# Reading a nanobody interface, side chain by side chain

The starting design is a 119-residue nanobody that sits against both ends of its target's chain. The target is a barrier-to-autointegration factor-like protein from therian mammals, or possibly one domain of it.

Target sequence: MDHMSPRLRAFLSEPIGEKDVAWVDGISHELAINLVTKGFNKAYVLLGQFLLMHKREAEFQKWLICCCGATEFEARECSNCLKEWCSCFL

Starting nanobody: QVQLQESGGGLVQAGGSLRLSCAASGIAVSGSRLAWYRQTPGKQRERIAIILTSGFTRYVDSVKGRFTISRDDAKNTMYLQMNSLIPEDTAVYYCNLRDESTDDEPDFWGRGTQVTVSS

Nothing here has been measured: all structures and effects on binding are computed. Numbering runs sequentially along each chain rather than by an antibody scheme, and residues belong to the binder unless marked as the target's.

The nanobody's CDR2 loop gathers around target Cys88, which touches Ile50, Leu52, Phe56 and Arg58. Phe56 also reaches target Met4, Arg9 and Leu12, while Ser54 hydrogen-bonds to target Glu84. Arg33 in CDR1, Arg47 in the framework and Arg98 in CDR3 hydrogen-bond to the backbone near the target's C-terminus. Further along CDR3, Glu100 bonds to target Ser87, Asp103 forms a salt bridge with target Arg56, and Glu105 pairs with target Lys55 and Lys83.

Each round alters the best design so far, called the parent sequence.

## The acidic stretch of CDR3

According to the prediction, p.Asp103Glu/p.Asp107Glu makes the binder better at holding the target. Glu103 keeps the salt bridge to target Arg56 and now also rests against that residue, plausibly thanks to its extra methylene. Position 107 has no lasting contact either way. Elsewhere, backbone hydrogen bonds from Arg33 to target Ser87 and from Arg47 to target Leu90 disappear. Both substitutions enter the parent sequence.

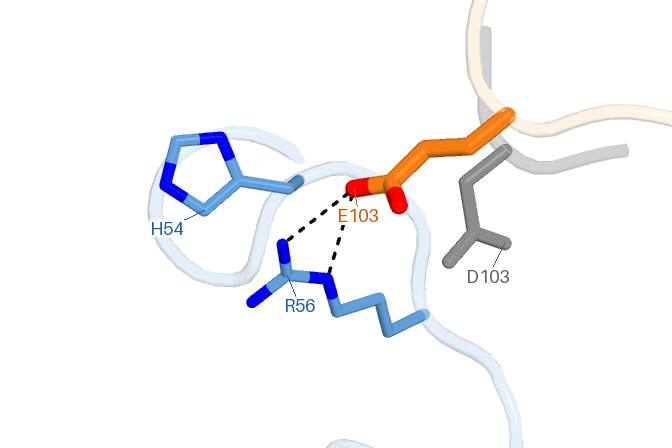
The p.Asp103Glu substitution beside target His54 and Arg56, with the old side chain gray, the new one orange and target residues blue. In every panel, a dashed line is a polar contact in that particular model; the text follows the consensus of the predictions, so the two can differ.

## CDR2 and the target's C-terminal helix

After p.Leu52Ile/p.Thr57Glu in round 2, the binder is predicted to hold on more tightly than the parent sequence does. Leu52 lies against target Ser87 and Cys88; isoleucine, which branches closer to the backbone, keeps both and adds target Glu84. That suggests a snugger fit along the helix, although Glu57, with no steady contact of its own, could contribute indirectly. Both carry forward.

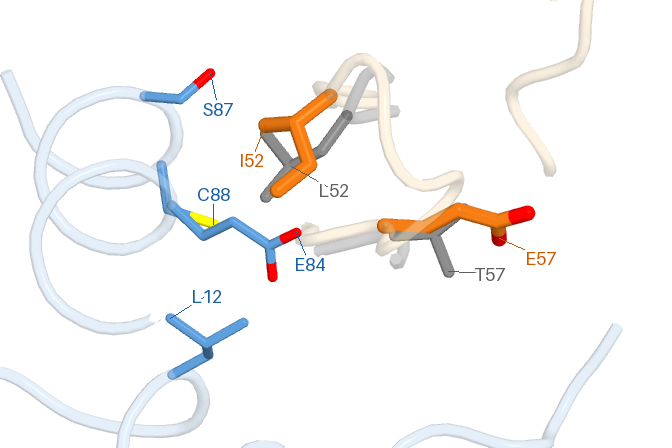
The p.Leu52Ile/p.Thr57Glu pair with target Leu12, Glu84, Ser87 and Cys88.

If p.Ile50Leu/p.Arg58Leu is applied in round 3, binding is expected to go up. Position 50 stays on target Cys88. Arg58, which by now bonds to the backbone of target Ser13 and leans on target Phe89, gives way to a leucine nestled among target Ser13, Cys88 and Phe89. This largely nonpolar patch may prefer an uncharged partner. Arg33 loses its backbone bond to target Leu90, and the pair is kept.

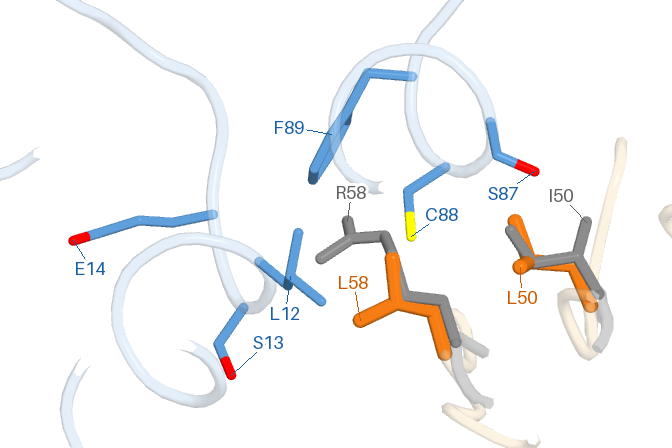
The p.Ile50Leu/p.Arg58Leu pair near target Ser13, Cys88 and Phe89.

In simulations of the complex, round 4's p.Arg33Lys/p.Ile52Glu variant binds far less favorably than the parent sequence. No reliable binding pose emerges, so the new contacts are unknown. Arg33 only grazes the target in the parent, whereas Ile52 lies against target Glu84, which a glutamate might repel. The variant is discarded.

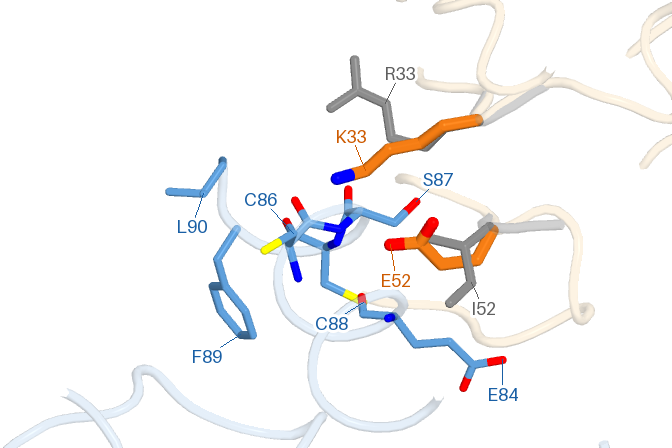
The p.Arg33Lys/p.Ile52Glu variant laid onto the parent's pose, near target Glu84, Ser87, Cys88 and Leu90.

If p.Leu50Phe/p.Glu100Trp is made in round 5, modelled binding is much poorer, and the nanobody cannot be placed with confidence. Bulky rings replace both the leucine on target Cys88 and the glutamate bonded to target Ser87. Crowding against the helix is a plausible cause, and neither substitution stays.

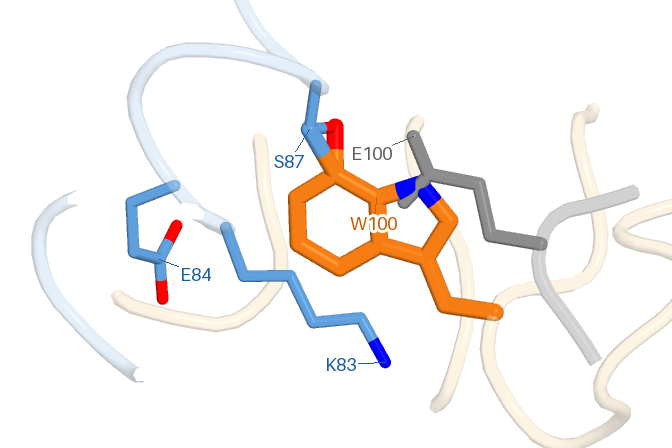
The p.Glu100Trp substitution with target Lys83, Glu84 and Ser87.

The prediction for round 6 is that p.Leu50Phe/p.Glu105Asn makes the binder worse at holding the target. Phe50 keeps target Cys88 and adds target Phe89, and Glu100 settles against target Ser87. At 105, however, the salt bridge to target Lys55 becomes a hydrogen bond from a neutral side chain. The lost charge, an awkward ring or both could be responsible. The parent sequence stands.

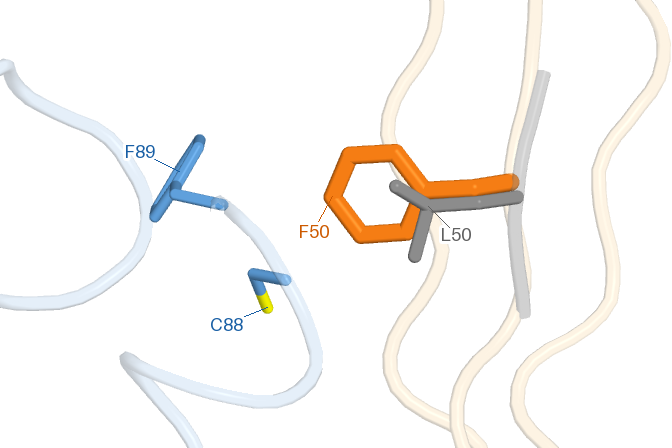
The p.Leu50Phe substitution beside target Cys88 and Phe89.

After p.Gly55Pro/p.Leu58Val in round 7, the binder's computed hold is far looser than that of the parent sequence. Where Gly55 just brushes target Met1, proline meets target Asp2 and makes a backbone hydrogen bond to target Arg9. The shorter Val58 keeps target Cys88 but loses target Ser13 and Phe89. Reduced reach may be costly, and proline may also strain the loop. Both are dropped.

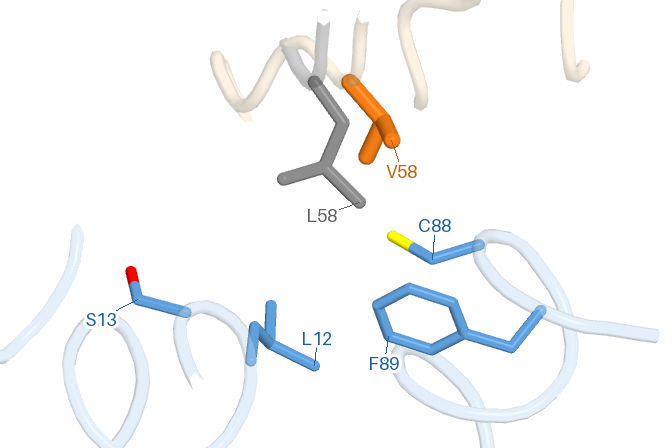
The p.Leu58Val substitution with target Leu12, Ser13, Cys88 and Phe89.

Apply p.Leu50Phe/p.Phe56Trp, as round 8 does, and predicted binding falls steeply, leaving no trustworthy pose. In the parent, both positions touch target Cys88, and Phe56 also fits against the target's N-terminal segment. Enlarging both side chains may overfill that space. The pair is rejected.

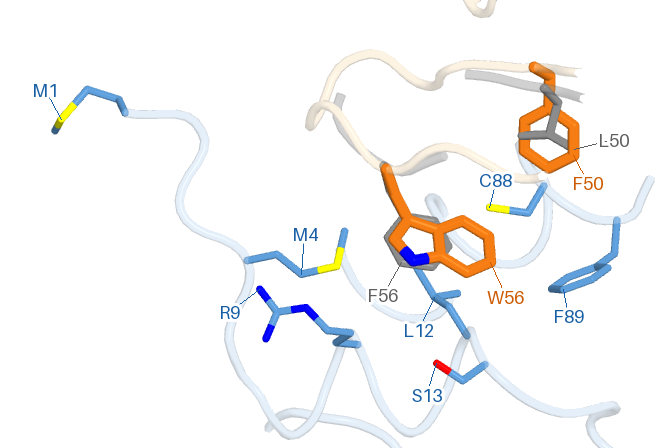
The p.Leu50Phe/p.Phe56Trp pair among target Met4, Arg9, Leu12, Cys88 and Phe89.

## Around target Ser87 and Leu90

Simulated with the target in round 9, the p.Arg98Pro/p.Glu100Ser variant binds much less favorably than the parent sequence. Its placement is uncertain, so only chemistry offers clues. Proline cannot reproduce Arg98's hydrogen bond to the backbone of target Leu90, and serine may be too short to reach target Ser87 as Glu100 does. Neither is retained.

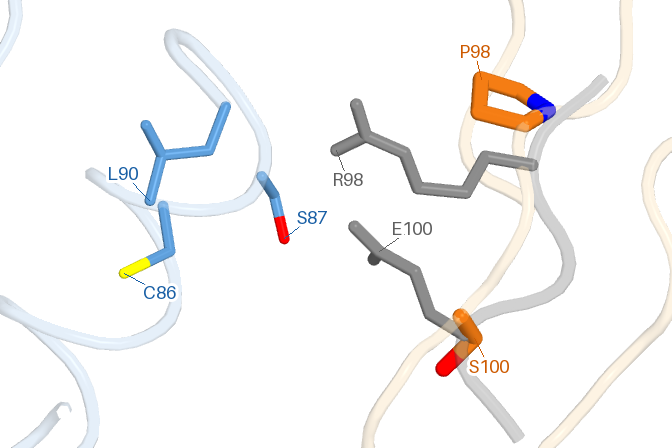
The p.Arg98Pro/p.Glu100Ser pair near target Cys86, Ser87 and Leu90.

With p.Ile52Thr/p.Arg98Lys in round 10, binding is expected to be far poorer. Lys98 preserves the backbone bond to target Leu90, and Glu100 gains packing against target Ser87. Thr52 hydrogen-bonds to target Glu84 but gives up isoleucine's close fit against target Glu84, Ser87 and Cys88. That looks like a poor exchange, though lysine may also be an imperfect stand-in for arginine. The parent sequence is unchanged.

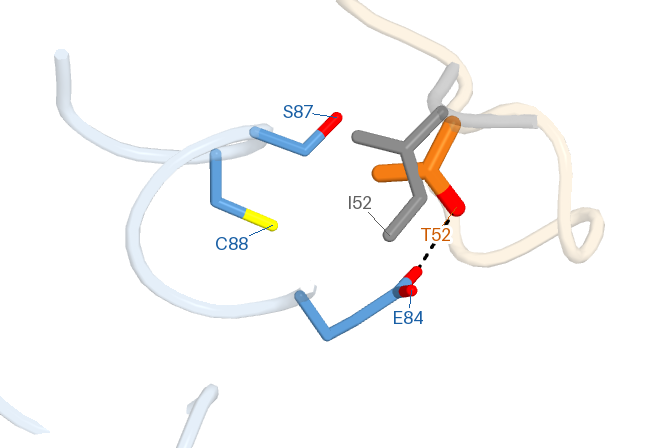
The p.Ile52Thr substitution facing target Glu84, Ser87 and Cys88.

According to round 11's prediction, p.Ser32Phe/p.Ile52Thr leaves the binder far worse at holding the target. Position 32 in CDR1 makes no stable contact before or after. Thr52 again trades packing for a bond to target Glu84, and new contacts from Arg98 and Glu100 to target Ser87 do not compensate. The repeat with a different partner casts suspicion on threonine without isolating it. This pair is also set aside.

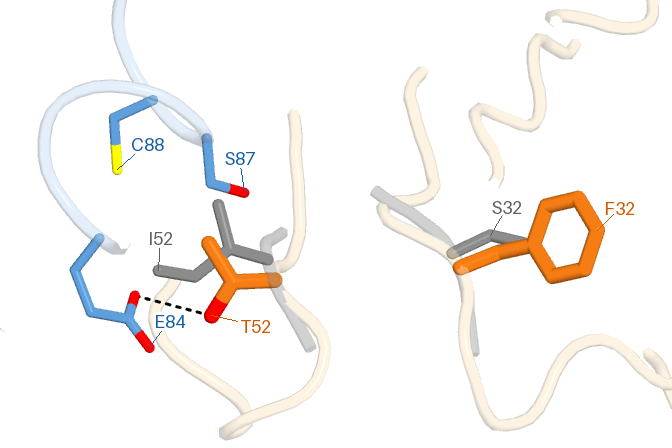
The p.Ser32Phe/p.Ile52Thr pair with target Glu84, Ser87 and Cys88.

After p.Glu57Pro/p.Arg98Asn in round 12, the modelled binder holds on much more loosely than the parent sequence. Asn98 loses the bond to target Leu90, presumably because it is too short. Position 57 still has no steady contact, but proline there could disturb its neighbors Phe56 and Leu58. Neither carries forward.

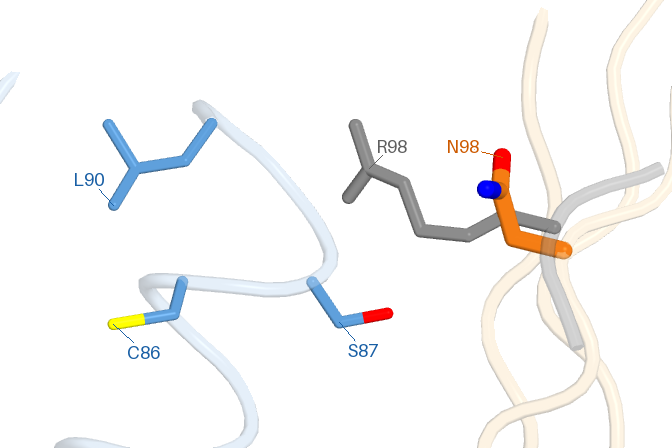
The p.Arg98Asn substitution near target Cys86, Ser87 and Leu90.

## Where the target's two ends meet

If round 13's p.Phe56Val/p.Glu100Ser is applied, binding is predicted to drop sharply, with no dependable pose to inspect. Valine removes the ring that spans target Met4, Arg9, Leu12 and Cys88, while serine shortens the side chain bonded to target Ser87. Either could unsettle the interface, and both are discarded.

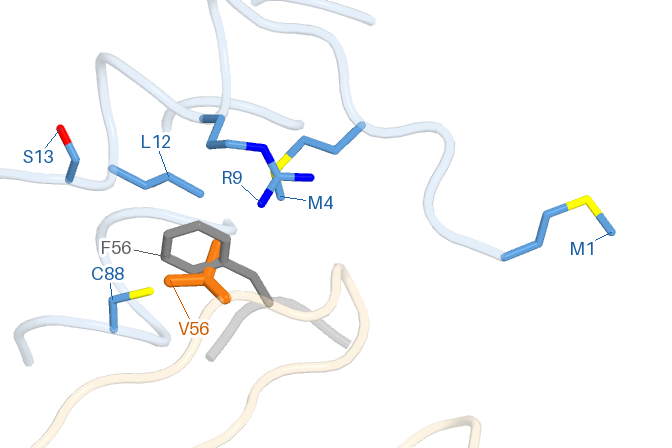
The p.Phe56Val substitution among target Met4, Arg9, Leu12 and Cys88.

In round 14's simulations, the p.Ser54Pro/p.Leu58Phe variant binds far less favorably than the parent sequence, and its position on the target is unclear. Proline lacks the hydroxyl of Ser54, which bonds to target Glu84. Phenylalanine may be too broad for leucine's place among target Ser13, Cys88 and Phe89. The parent remains.

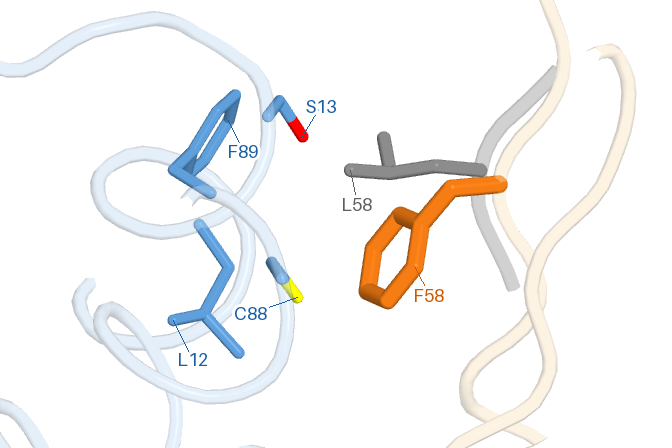
The p.Leu58Phe substitution, with the variant laid onto the parent's pose, near target Leu12, Ser13, Cys88 and Phe89.

If p.Ile52Asp/p.Phe56Trp is made in round 15, computed binding is much poorer, again without a credible pose. Aspartate would put a negative charge beside target Glu84, and tryptophan may not fit where Phe56 does. Their effects cannot be separated, and neither is kept.

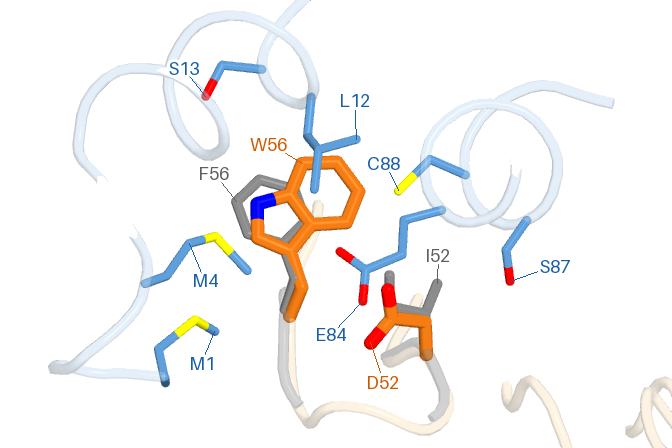
The p.Ile52Asp/p.Phe56Trp variant laid onto the parent's pose, near target Met4, Leu12, Glu84 and Cys88.

By the prediction for round 16, p.Phe56Val/p.Glu100Asp makes the binder much worse at holding the target. Asp100 maintains the hydrogen bond to target Ser87, and Arg33 regains its backbone bond to target Leu90. Val56 still touches target Met4, Leu12 and Cys88 but loses target Arg9. The smaller surface at 56 is the most visible explanation, though not a proven one. The pair is dropped.

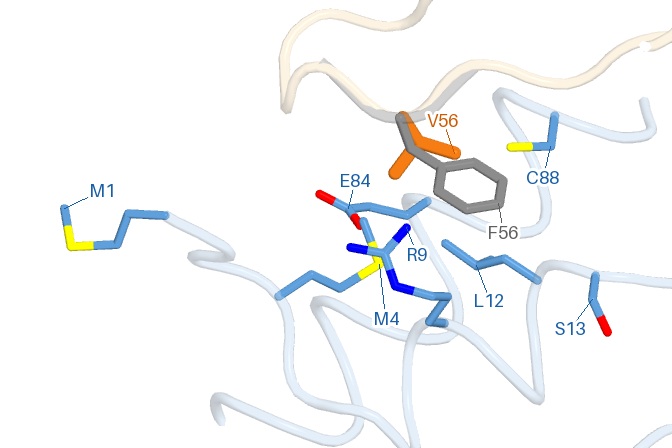
The p.Phe56Val substitution with target Met4, Arg9, Leu12, Glu84 and Cys88.

After p.Ile52Val/p.Phe56Leu in round 17, the predicted grip is far looser than that of the parent sequence. Val52 retains only target Ser87, and Leu56 only target Met4 and Leu12, so both leave target Cys88. Leu58 also slips off target Phe89. Being hydrophobic is apparently not enough without the size to fill the space. Both are rejected.

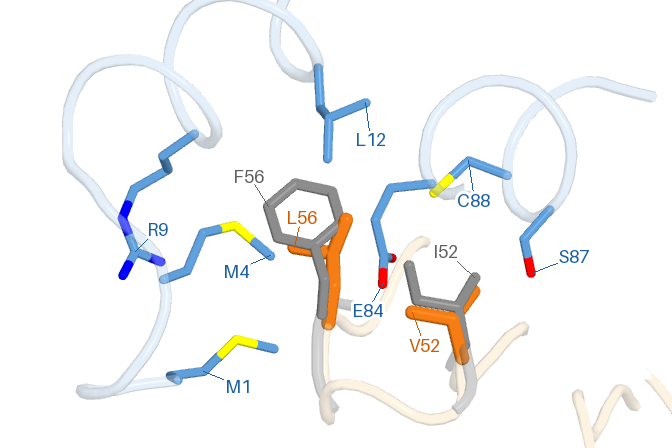
The p.Ile52Val/p.Phe56Leu pair among target Met4, Arg9, Leu12, Glu84, Ser87 and Cys88.

## The helix face at target Glu84

Simulated in complex in round 18, the p.Arg33Ser/p.Ser54Thr variant binds much less favorably than the parent sequence. Ser33 skims target Ser87, as arginine does, and loses only a faint touch on target Leu90. Thr54 keeps the hydrogen bond to target Glu84 and adds packing there. These contacts do not explain so large a decline. The parent sequence stays.

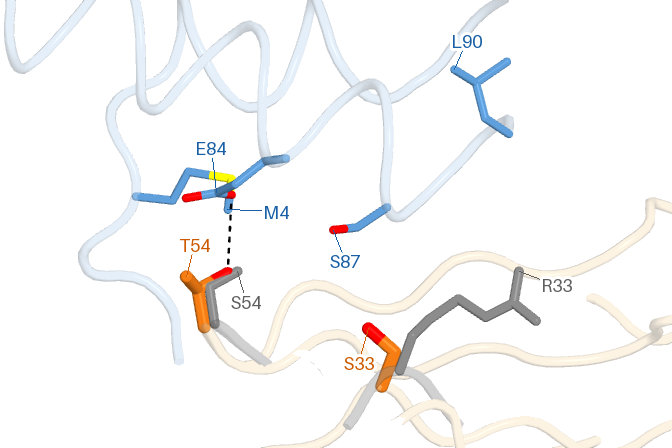
The p.Arg33Ser/p.Ser54Thr pair with target Met4, Glu84, Ser87 and Leu90.

With p.Ile52Val/p.Arg98Asn in round 19, binding is expected to be far poorer. Val52 holds target Ser87 and Cys88 but loses target Glu84, and Asn98 again has no lasting contact. Arg33 picks up a backbone bond to target Leu90, which apparently cannot offset these losses. Neither substitution is adopted.

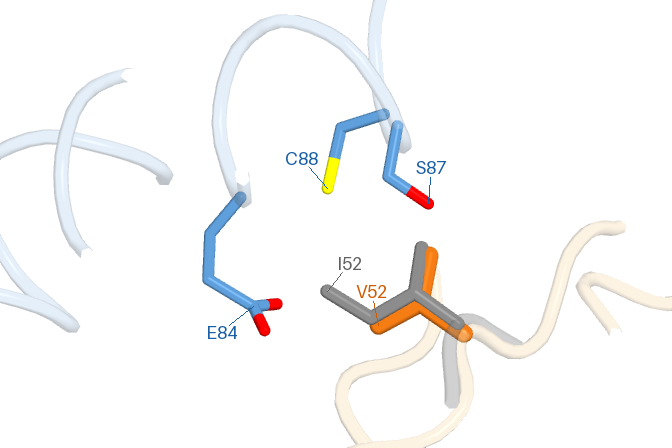
The p.Ile52Val substitution beside target Glu84, Ser87 and Cys88.

## The whole interface

The best design is the one from round 3, carrying p.Ile50Leu/p.Leu52Ile/p.Thr57Glu/p.Arg58Leu/p.Asp103Glu/p.Asp107Glu. It is predicted to bind far better than the starting nanobody, and its interface is modelled with confidence.

Final sequence: QVQLQESGGGLVQAGGSLRLSCAASGIAVSGSRLAWYRQTPGKQRERIALIITSGFELYVDSVKGRFTISRDDAKNTMYLQMNSLIPEDTAVYYCNLRDESTEDEPEFWGRGTQVTVSS

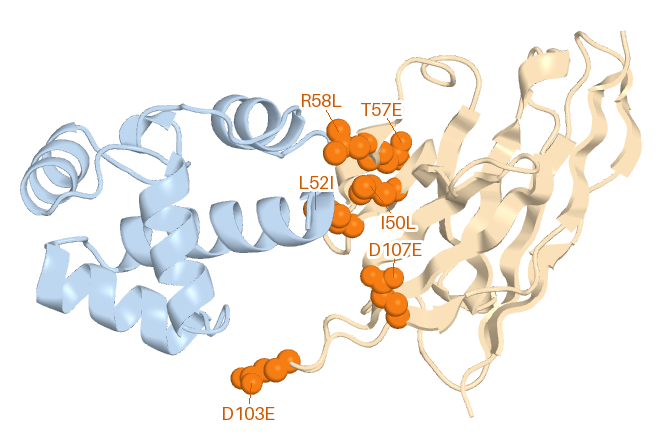
The final complex, with the target pale blue, the binder pale orange and side chains that differ from the start as orange spheres.

Because every round changes two residues, preferences at single positions are inferences. The predictions favor a closely fitted hydrophobic cluster around target Cys88: leucine at 50 and 58, isoleucine at 52, and phenylalanine at 56 to bridge the target's two ends.

Around that cluster, they favor Arg47 and Arg98 for the target's C-terminal backbone, Ser54 for target Glu84 and Glu100 for target Ser87. Glutamates at 103 and 105 complement target Arg56 and Lys55. Arg33 seems worth keeping despite its light contact, since both variants that replace it fare badly.

The predictions disfavor variants with polar, acidic or smaller residues at 52, smaller or larger ones at 56, phenylalanine at 50 or 58, shorter side chains than the chosen ones at 58 or 98, or prolines in these loops. An added hydrogen bond does not rescue the variants that give up packing, so the favored approach is to fit the nonpolar core first and keep the charged and polar contacts around it.